# Fitting a nanobody to EIIAB-Man

The starting design is a nanobody that sets all three binding loops against EIIAB-Man from Listeria fleischmannii.

Target sequence: MAYILAGHGQYAVAIKESCQMITGQTELFHAVSFTEDMSVENVSGTYRQICEENNVSAVIVDFIGGTPANAALIVQTEFPDVAIVSGLSLSLALQLSLGESTDSAIHGAKEMLTIVQPKNQFLVQSDEGEEEE

Starting binder: EVQLVESGGGLVQPGGSLRLSCAASGFDFDEYAMSWVRQAPGKGLEWVSYIAFDGDRSNYADSVKGRFTISRDNSKNTLYLQMNSLRAEDTASYYCARSVIFLLGRAVWGQGTLVTVSS

Predicted structure:
């Protein structure tokens, strides 16, 4: 099982490298960069090749409506079981690399997008009734 | 309500074996990665192992690799840790946790089960 990470410029590459640094995972992610000299066909062709060579579960793109996302929609017509996920972040990618399903990783990434509360930075058992931040 | 309940701990001699279980309820167990973490007396938390939501990927801390085996039965909502060739330094409270999320935020984890390895 593998994932395609895609985004503008070096975004997906940087996230893949950060996940490797944190987890040691080397083969889960295939990063695809979109640059100004590329067409949607260039990007979808790259996705297609990866999907042909790997068991790709999802294409995870930086945001909806850009070329990386539009290219994923094209490739999905050929690989209908491949999901398309928007909102690629380090938190989302880390949770996938650590074995979360796509649905649970999306949920976890949303929870991690928050205002940091200084005194509640440590791990807390949730079954004990979490305190207000 | 999310609950994780560990069991199977006890007193064992060095070189012995134990199998820990973690019964999960209150969430879609088959959607989450699961972990074992441990805490030796007076020490911090140490990650031991994780297993992916579908069981197809797992990994171990170097200190237990080759001796411990993580597994899951999604039909029974149960996580396991088979511990073989136990050593005194394996003495700890063992916790199961939903997700390897302690790197990314708060995790749901159980009350723990004590393993004591002593001759």
């Amino acid at each position: 099982m593998a994932y395609i990470l895609a985004g503008h410029g070096q975004y997906a590459v940087a996230i893949k490298e950060s996940c490797q640094m944190i987890t040691g995972q080397t083969e889960l992610f295939h990063a695809v960069s979109f640059t100004e000299d590329m067409s949607v066909e260039n990007v979808s062709g790259t996705y297609r090749q990866i999907c042909e060579e790997n068991n790709v579960s999802a294409v995870i793109v930086d945001f909806i409506g850009g070329t990386p996302a539009n290219a994923a929609l094209i490739v999905q017509t050929e690989f209908p079981d491949v999901a398309i996920v928007s909102g690629l972040s380090l938190s989302l990618a880390l949770q996938l690399s650590l074995g979360e399903s796509t649905d649970s990783a999306i949920h976890g990434a949303k929870e991690m997008l928050t205002i940091v509360q200084p005194k509640n930075q440590f791990l807390v058992q949730s079954d004990e009734g979490e305190e207000e931040e | 309500e999310v609950q994780l309940v560990e069991s199977g701990g006890g007193l064992v001699q060095p070189g012995g074996s134990l199998r820990l279980s973690c019964a999960a309820s209150g969430f879609d167990f088959d959607e989450y990665a699961m972990s074992w973490v441990r805490q030796a007396p007076g020490k911090g938390l140490e990650w031991v192992s994780y297993i992916a939501f579908d069981g197809d990927r797992s990994n171990y801390a170097d200190s237990v690799k080759g001796r411990f085996t993580i597994s899951r039965d999604n039909s029974k909502n149960t996580l396991y840790l088979q511990m073989n060739s136990l050593r005194a330094e394996d003495t700890a409270s063992y916790y199961c946790a939903r997700s390897v999320i302690f790197l990314l935020g708060r995790a749901v984890w159980g009350q723990g089960t004590l393993v004591t390895v002593s001759s």

Numbering is sequential along each chain, without an antibody scheme. In CDR1, binder Glu31 hydrogen-bonds to target Ser101. In CDR2, binder Phe53 pairs backbones with target Gly99, while binder Arg57 reaches the backbone of target Leu96 and Ser97. CDR3 meets target Gln95, Leu98 and Glu100 and forms salt bridges to the target's acidic tail.

All structures and outcomes here are computed, not measured. Each mutant carries swaps in the binder and is compared with the parent, the best design so far.

## CDR3 and its neighboring loops

Problem: With threonine in place of Tyr32 and methionine in place of Leu103, is the binder predicted to hold on any differently?

Solution: Yes, it is predicted to hold on better, and becomes the parent. Leu103 only grazed target Ile22, whereas flexible methionine settles against Ile22 and Leu98. Thr32 gives up tyrosine's contact with target Ser104. The pose shifts, bringing binder Val100 against target Gln95 and Glu100. Either swap could be responsible.

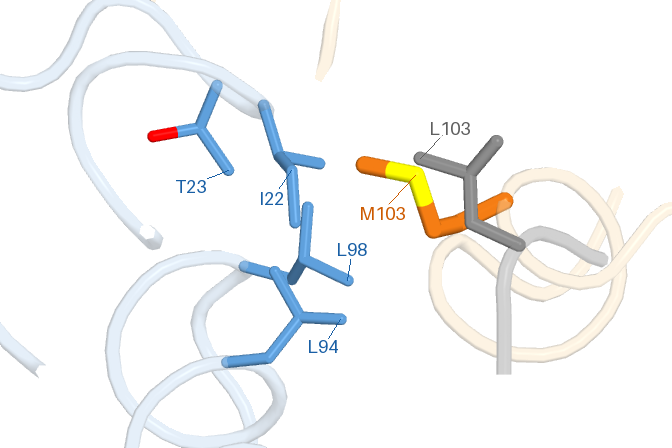
Methionine in place of Leu103 near target Ile22 and Leu98, with the old side chain gray, the new orange and target residues blue. The close-ups each come from a single predicted structure, whose polar contacts are dashed; the text counts only contacts that most of the models share.

Problem: Would serine in place of Arg57 and leucine in place of Met103 be expected to raise or lower binding?

Solution: Lower it sharply, the model predicts, and no reliable pose emerges. The starting design docked with Leu103, so suspicion falls on Ser57, probably too short to replace arginine's backbone hydrogen bonds and contact with target Leu28.

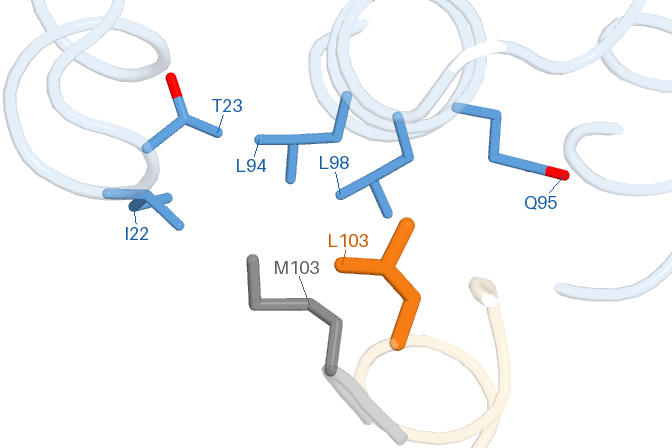
Leucine in place of Met103, near target Ile22 and Leu98.

Problem: Glycine in place of Ser99 makes a better binder in the model. Agree or disagree?

Solution: Disagree; predicted binding is worse. Serine only brushed target Leu98, and glycine brushes Glu100. But the pose shifts, costing binder Glu31 a hydrogen bond to target Ser101 and binder Val100 its contacts with target Gln95 and Glu100. Glycine may loosen the loop.

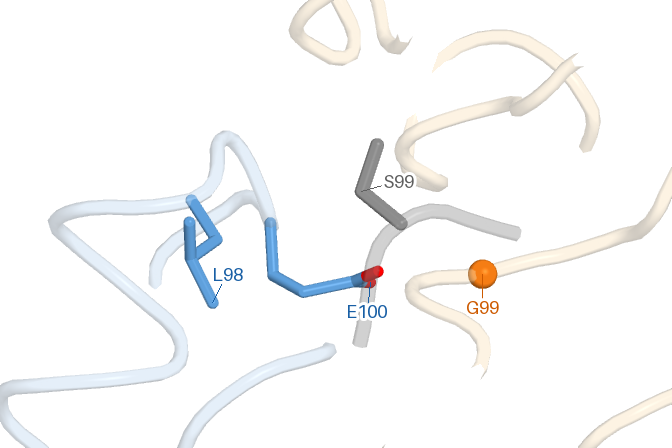
Glycine in place of Ser99, beside target Leu98 and Glu100.

## Around the target's Gly99 loop

Problem: What do lysine in place of Ala33, leucine in place of Phe53 and tyrosine in place of Arg57 do to computed affinity?

Solution: They lower predicted affinity greatly, leaving no trustworthy pose. In the parent, Ala33 sits against target Gly99 and bonds to Glu100 through its backbone, so lysine may not fit. Phe53's ring and Arg57's bonding group disappear too, obscuring the cause.

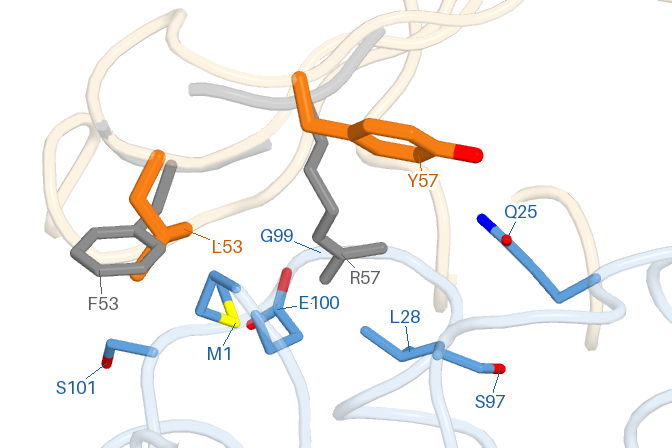
Tyrosine in place of Arg57 and leucine in place of Phe53, overlaid on the parent's pose near target Leu28 and Gly99 to Ser101.

Problem: Do serine in place of Thr32, valine in place of Ala52 and valine in place of Leu104 change the binder's modeled grip?

Solution: Yes, it is predicted to lose hold badly, with no dependable placement. Ala52 lay against target Gly99, where branched valine may crowd the backbone. Shortening Leu104 could also forfeit target Met112, while Thr32 had little contact to lose.

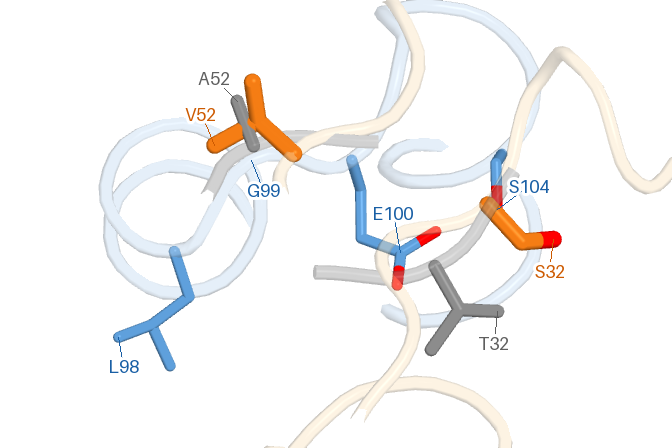
Valine in place of Ala52 and serine in place of Thr32, near target Gly99, Glu100 and Ser104.

Problem: Are tyrosine in place of Phe53, threonine in place of Ser99 and leucine in place of Ile101 predicted to raise or lower binding?

Solution: They are expected to raise it, making this mutant the parent. Tyr53 keeps the backbone bond to target Gly99 and the fit against Glu100 and Ser101. Binder position 101 makes no lasting contact either way. As the pose shifts, Thr99 rests firmly on target Leu98. Its extra methyl group plausibly helps, though nothing isolates it.

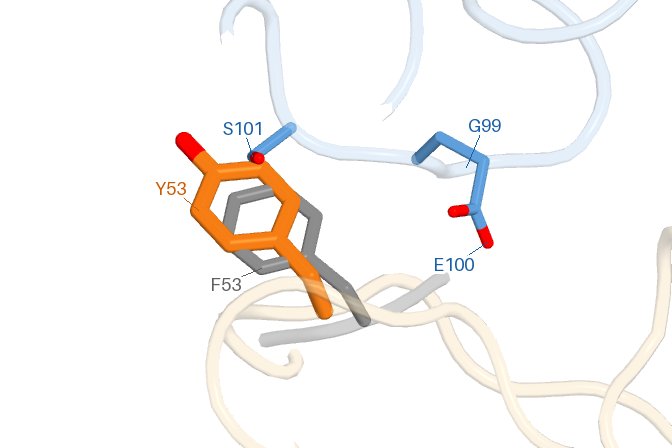
Tyrosine in place of Phe53, beside target Gly99, Glu100 and Ser101.

Problem: Serine in place of Tyr50 improves on the parent. Agree or disagree?

Solution: Agree, it binds better in the model and becomes the parent. Tyrosine by now only skimmed target Gln25, Ser97 and Leu98, and serine has no persistent contact. Contacts alone don't explain the gain, though removing the ring may allow the accompanying shift in pose.

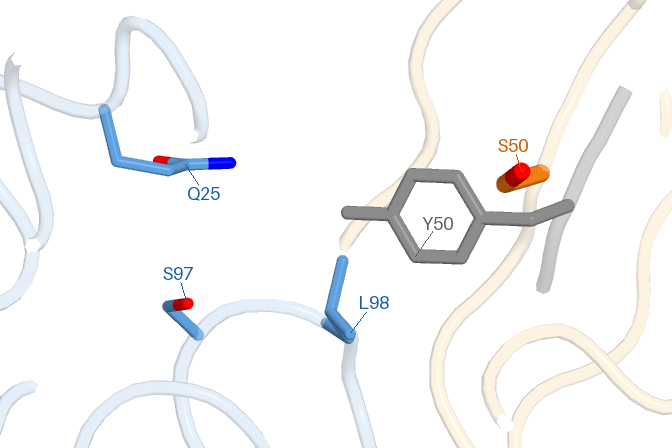
Serine in place of Tyr50, near target Gln25, Ser97 and Leu98.

Problem: How do serine in place of Glu31, serine in place of Tyr53 and glutamate in place of Gly105 affect modeled affinity?

Solution: Predicted affinity plunges. The binder docks differently, abandoning these positions' bonds to target Gly99 and Ser101. Ser31 and Ser53 bond instead to target Gln25 and Thr23, while position 105 still lacks a stable partner. The larger side chains probably helped hold the earlier pose.

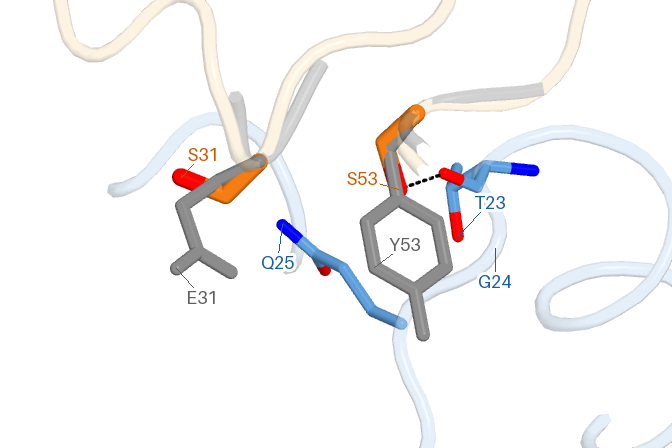
Serine in place of both Glu31 and Tyr53, near target Thr23 to Gln25, with the parent overlaid on the new pose.

## CDR2 and the base of CDR3

Problem: With serine in place of Asp56 and valine in place of Thr99, does the predicted hold change?

Solution: Yes, the modeled hold weakens. Position 56 still grazes target Met1, valine still meets target Leu98, and binder Thr32 even gains contact with target Glu100. The contacts offer no explanation, although valine does lack threonine's hydroxyl.

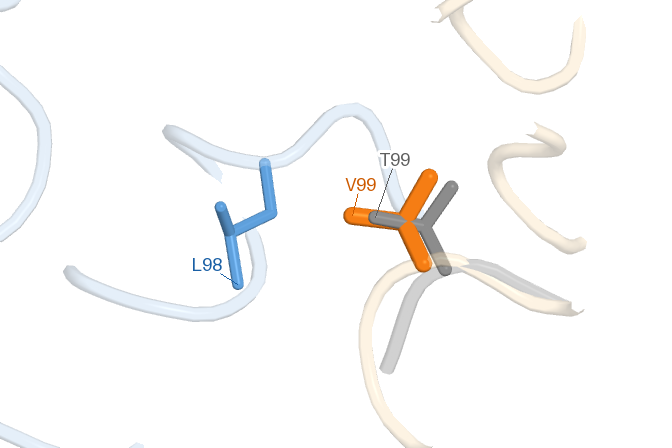
Valine in place of Thr99, beside target Leu98.

Problem: Would glycine in place of Ala52, aspartate in place of Asn59 and leucine in place of Ala107 be expected to raise or lower binding?

Solution: Lower it, by the model's prediction. The pose shifts, and without alanine's methyl, position 52 scarcely reaches target Gly99. That is the visible loss, but positions 59 and 107, neither in steady contact before or after, could act indirectly.

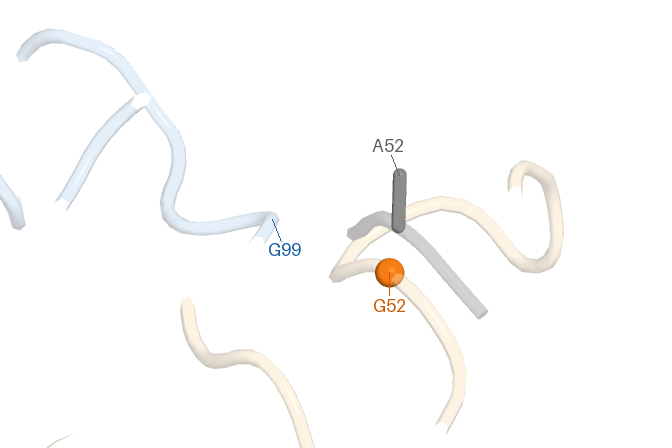
Glycine in place of Ala52, beside target Gly99.

Problem: Phenylalanine in place of Tyr53 and serine in place of Asp56 make a better binder in the model. Agree or disagree?

Solution: Disagree; the prediction is about equal, so the parent stays. Both rings meet target Gly99 to Ser101 alike, and position 56 still brushes target Met1. Tyrosine's hydroxyl seems dispensable. Ser56 looks harmless here, pointing to Val99 as the earlier liability.

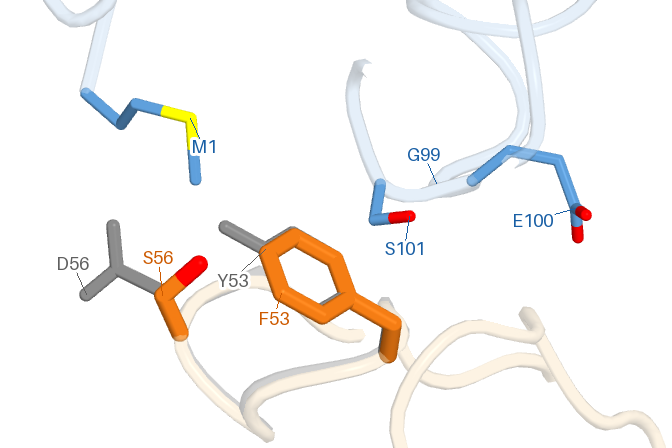
Phenylalanine in place of Tyr53 and serine in place of Asp56, near target Met1 and Gly99 to Ser101.

## Where CDR1 and CDR3 meet the target

Problem: What do tyrosine in place of Thr32 and proline in place of Arg106 do to computed affinity?

Solution: They cut predicted affinity steeply, and no convincing pose remains. Thr32 only skimmed target Glu100, and Arg106 no longer had a steady partner, so lost contacts explain little. The starting design accommodated Tyr32, suggesting that proline may distort CDR3.

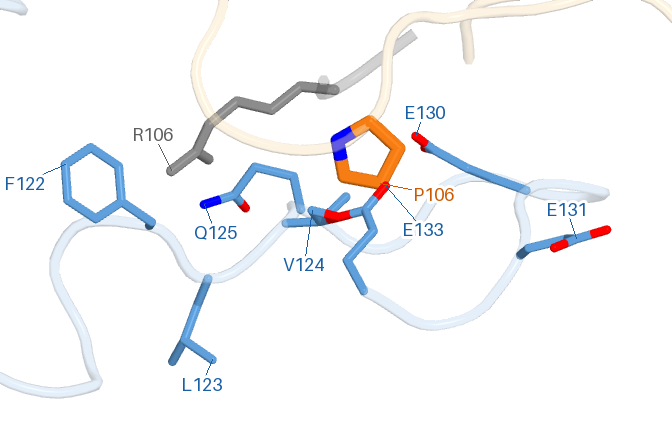
Proline in place of Arg106, overlaid on the parent's pose near target Phe122 to Gln125, Glu130 and Glu133.

Problem: Is the binder predicted to grip differently with threonine in place of Glu31 and lysine in place of Val100?

Solution: Yes, its grip is expected to weaken. Thr31 keeps the backbone bonds to target Ser101 but loses glutamate's side-chain bond and close fit. Lys100 bonds to target Gln95 but gives up valine's hydrophobic contact with Leu98. Escaping the like charge of target Asp103 apparently doesn't compensate, nor does a new bond from binder Thr32 to target Glu100 in the shifted pose.

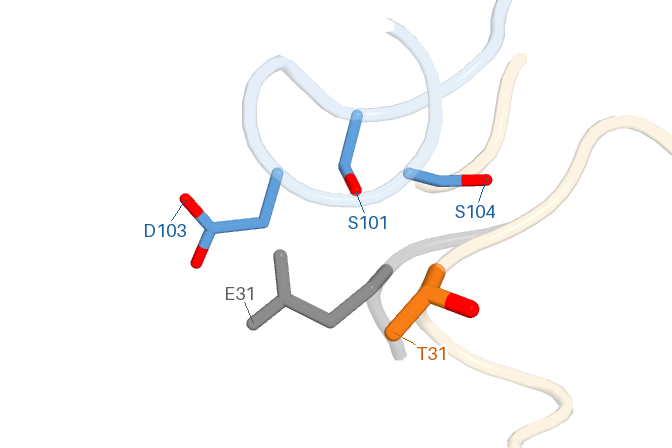
Threonine in place of Glu31, near target Ser101, Asp103 and Ser104.

Problem: Are phenylalanine in place of Ala33, histidine in place of Tyr53 and histidine in place of Arg57 predicted to raise or lower binding?

Solution: They are expected to lower it greatly, and the model finds no credible pose. Phenylalanine may crowd target Gly99, and histidine lacks arginine's reach toward target Leu96 and Ser97. The ring against target Glu100 and Ser101 also shrinks, so blame cannot be assigned.

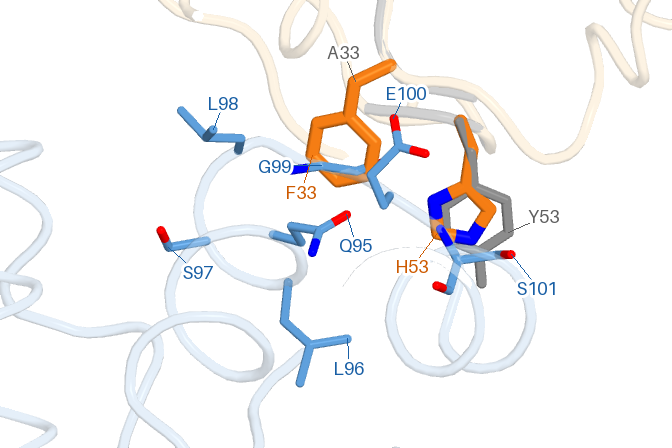
Phenylalanine in place of Ala33 and histidine in place of Tyr53, overlaid on the parent's pose along target Gln95 to Ser101.

Problem: Tryptophan in place of Thr99 improves modeled binding. Agree or disagree?

Solution: Disagree; predicted binding is far worse. Tryptophan still contacts target Leu98, but the pose shifts, suggesting that the ring is too bulky here.

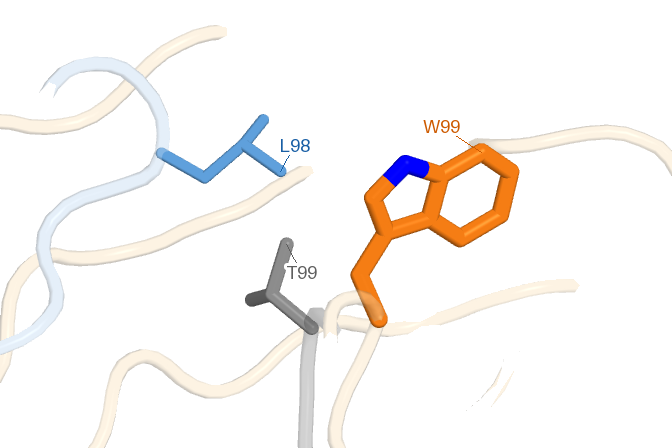
Tryptophan in place of Thr99, beside target Leu98.

## What the target wants

The best design carries Thr32, Ser50, Tyr53, Thr99, Leu101 and Met103. It is predicted to bind far better than the start, with moderate confidence in its interface.

Final binder: EVQLVESGGGLVQPGGSLRLSCAASGFDFDETAMSWVRQAPGKGLEWVSSIAYDGDRSNYADSVKGRFTISRDNSKNTLYLQMNSLRAEDTASYYCARTVLFMLGRAVWGQGTLVTVSS

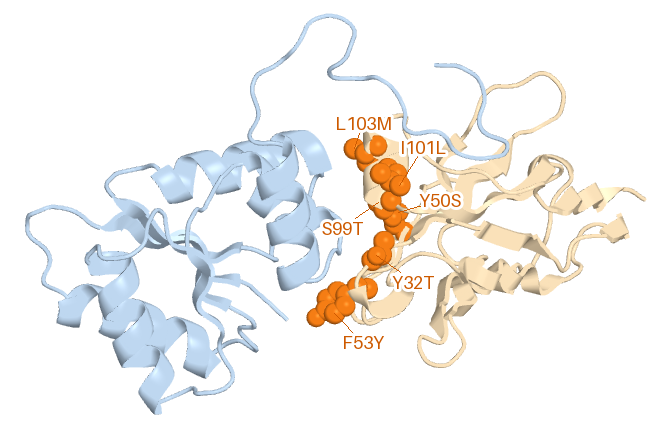
The final complex, with the target pale blue, the binder pale orange and side chains that differ from the start as orange spheres.

The predictions favor a close fit along target Leu96 to Ser101. On the binder, that means Glu31 bonding to target Ser101, small alanines at 33 and 52 against target Gly99, an aromatic ring at 53, and long Arg57 reaching the target's backbone. Target Leu98 suits compact partners, binder Thr99 and Val100, and binder position 50 does better with serine than tyrosine.

They disfavor glycine or tryptophan at binder position 99. More tentatively, since these swaps came in groups, they argue against valine at 99, bulk at 33, resizing Ala52, replacing Arg57, shortening Glu31, lysine at 100 and proline at 106.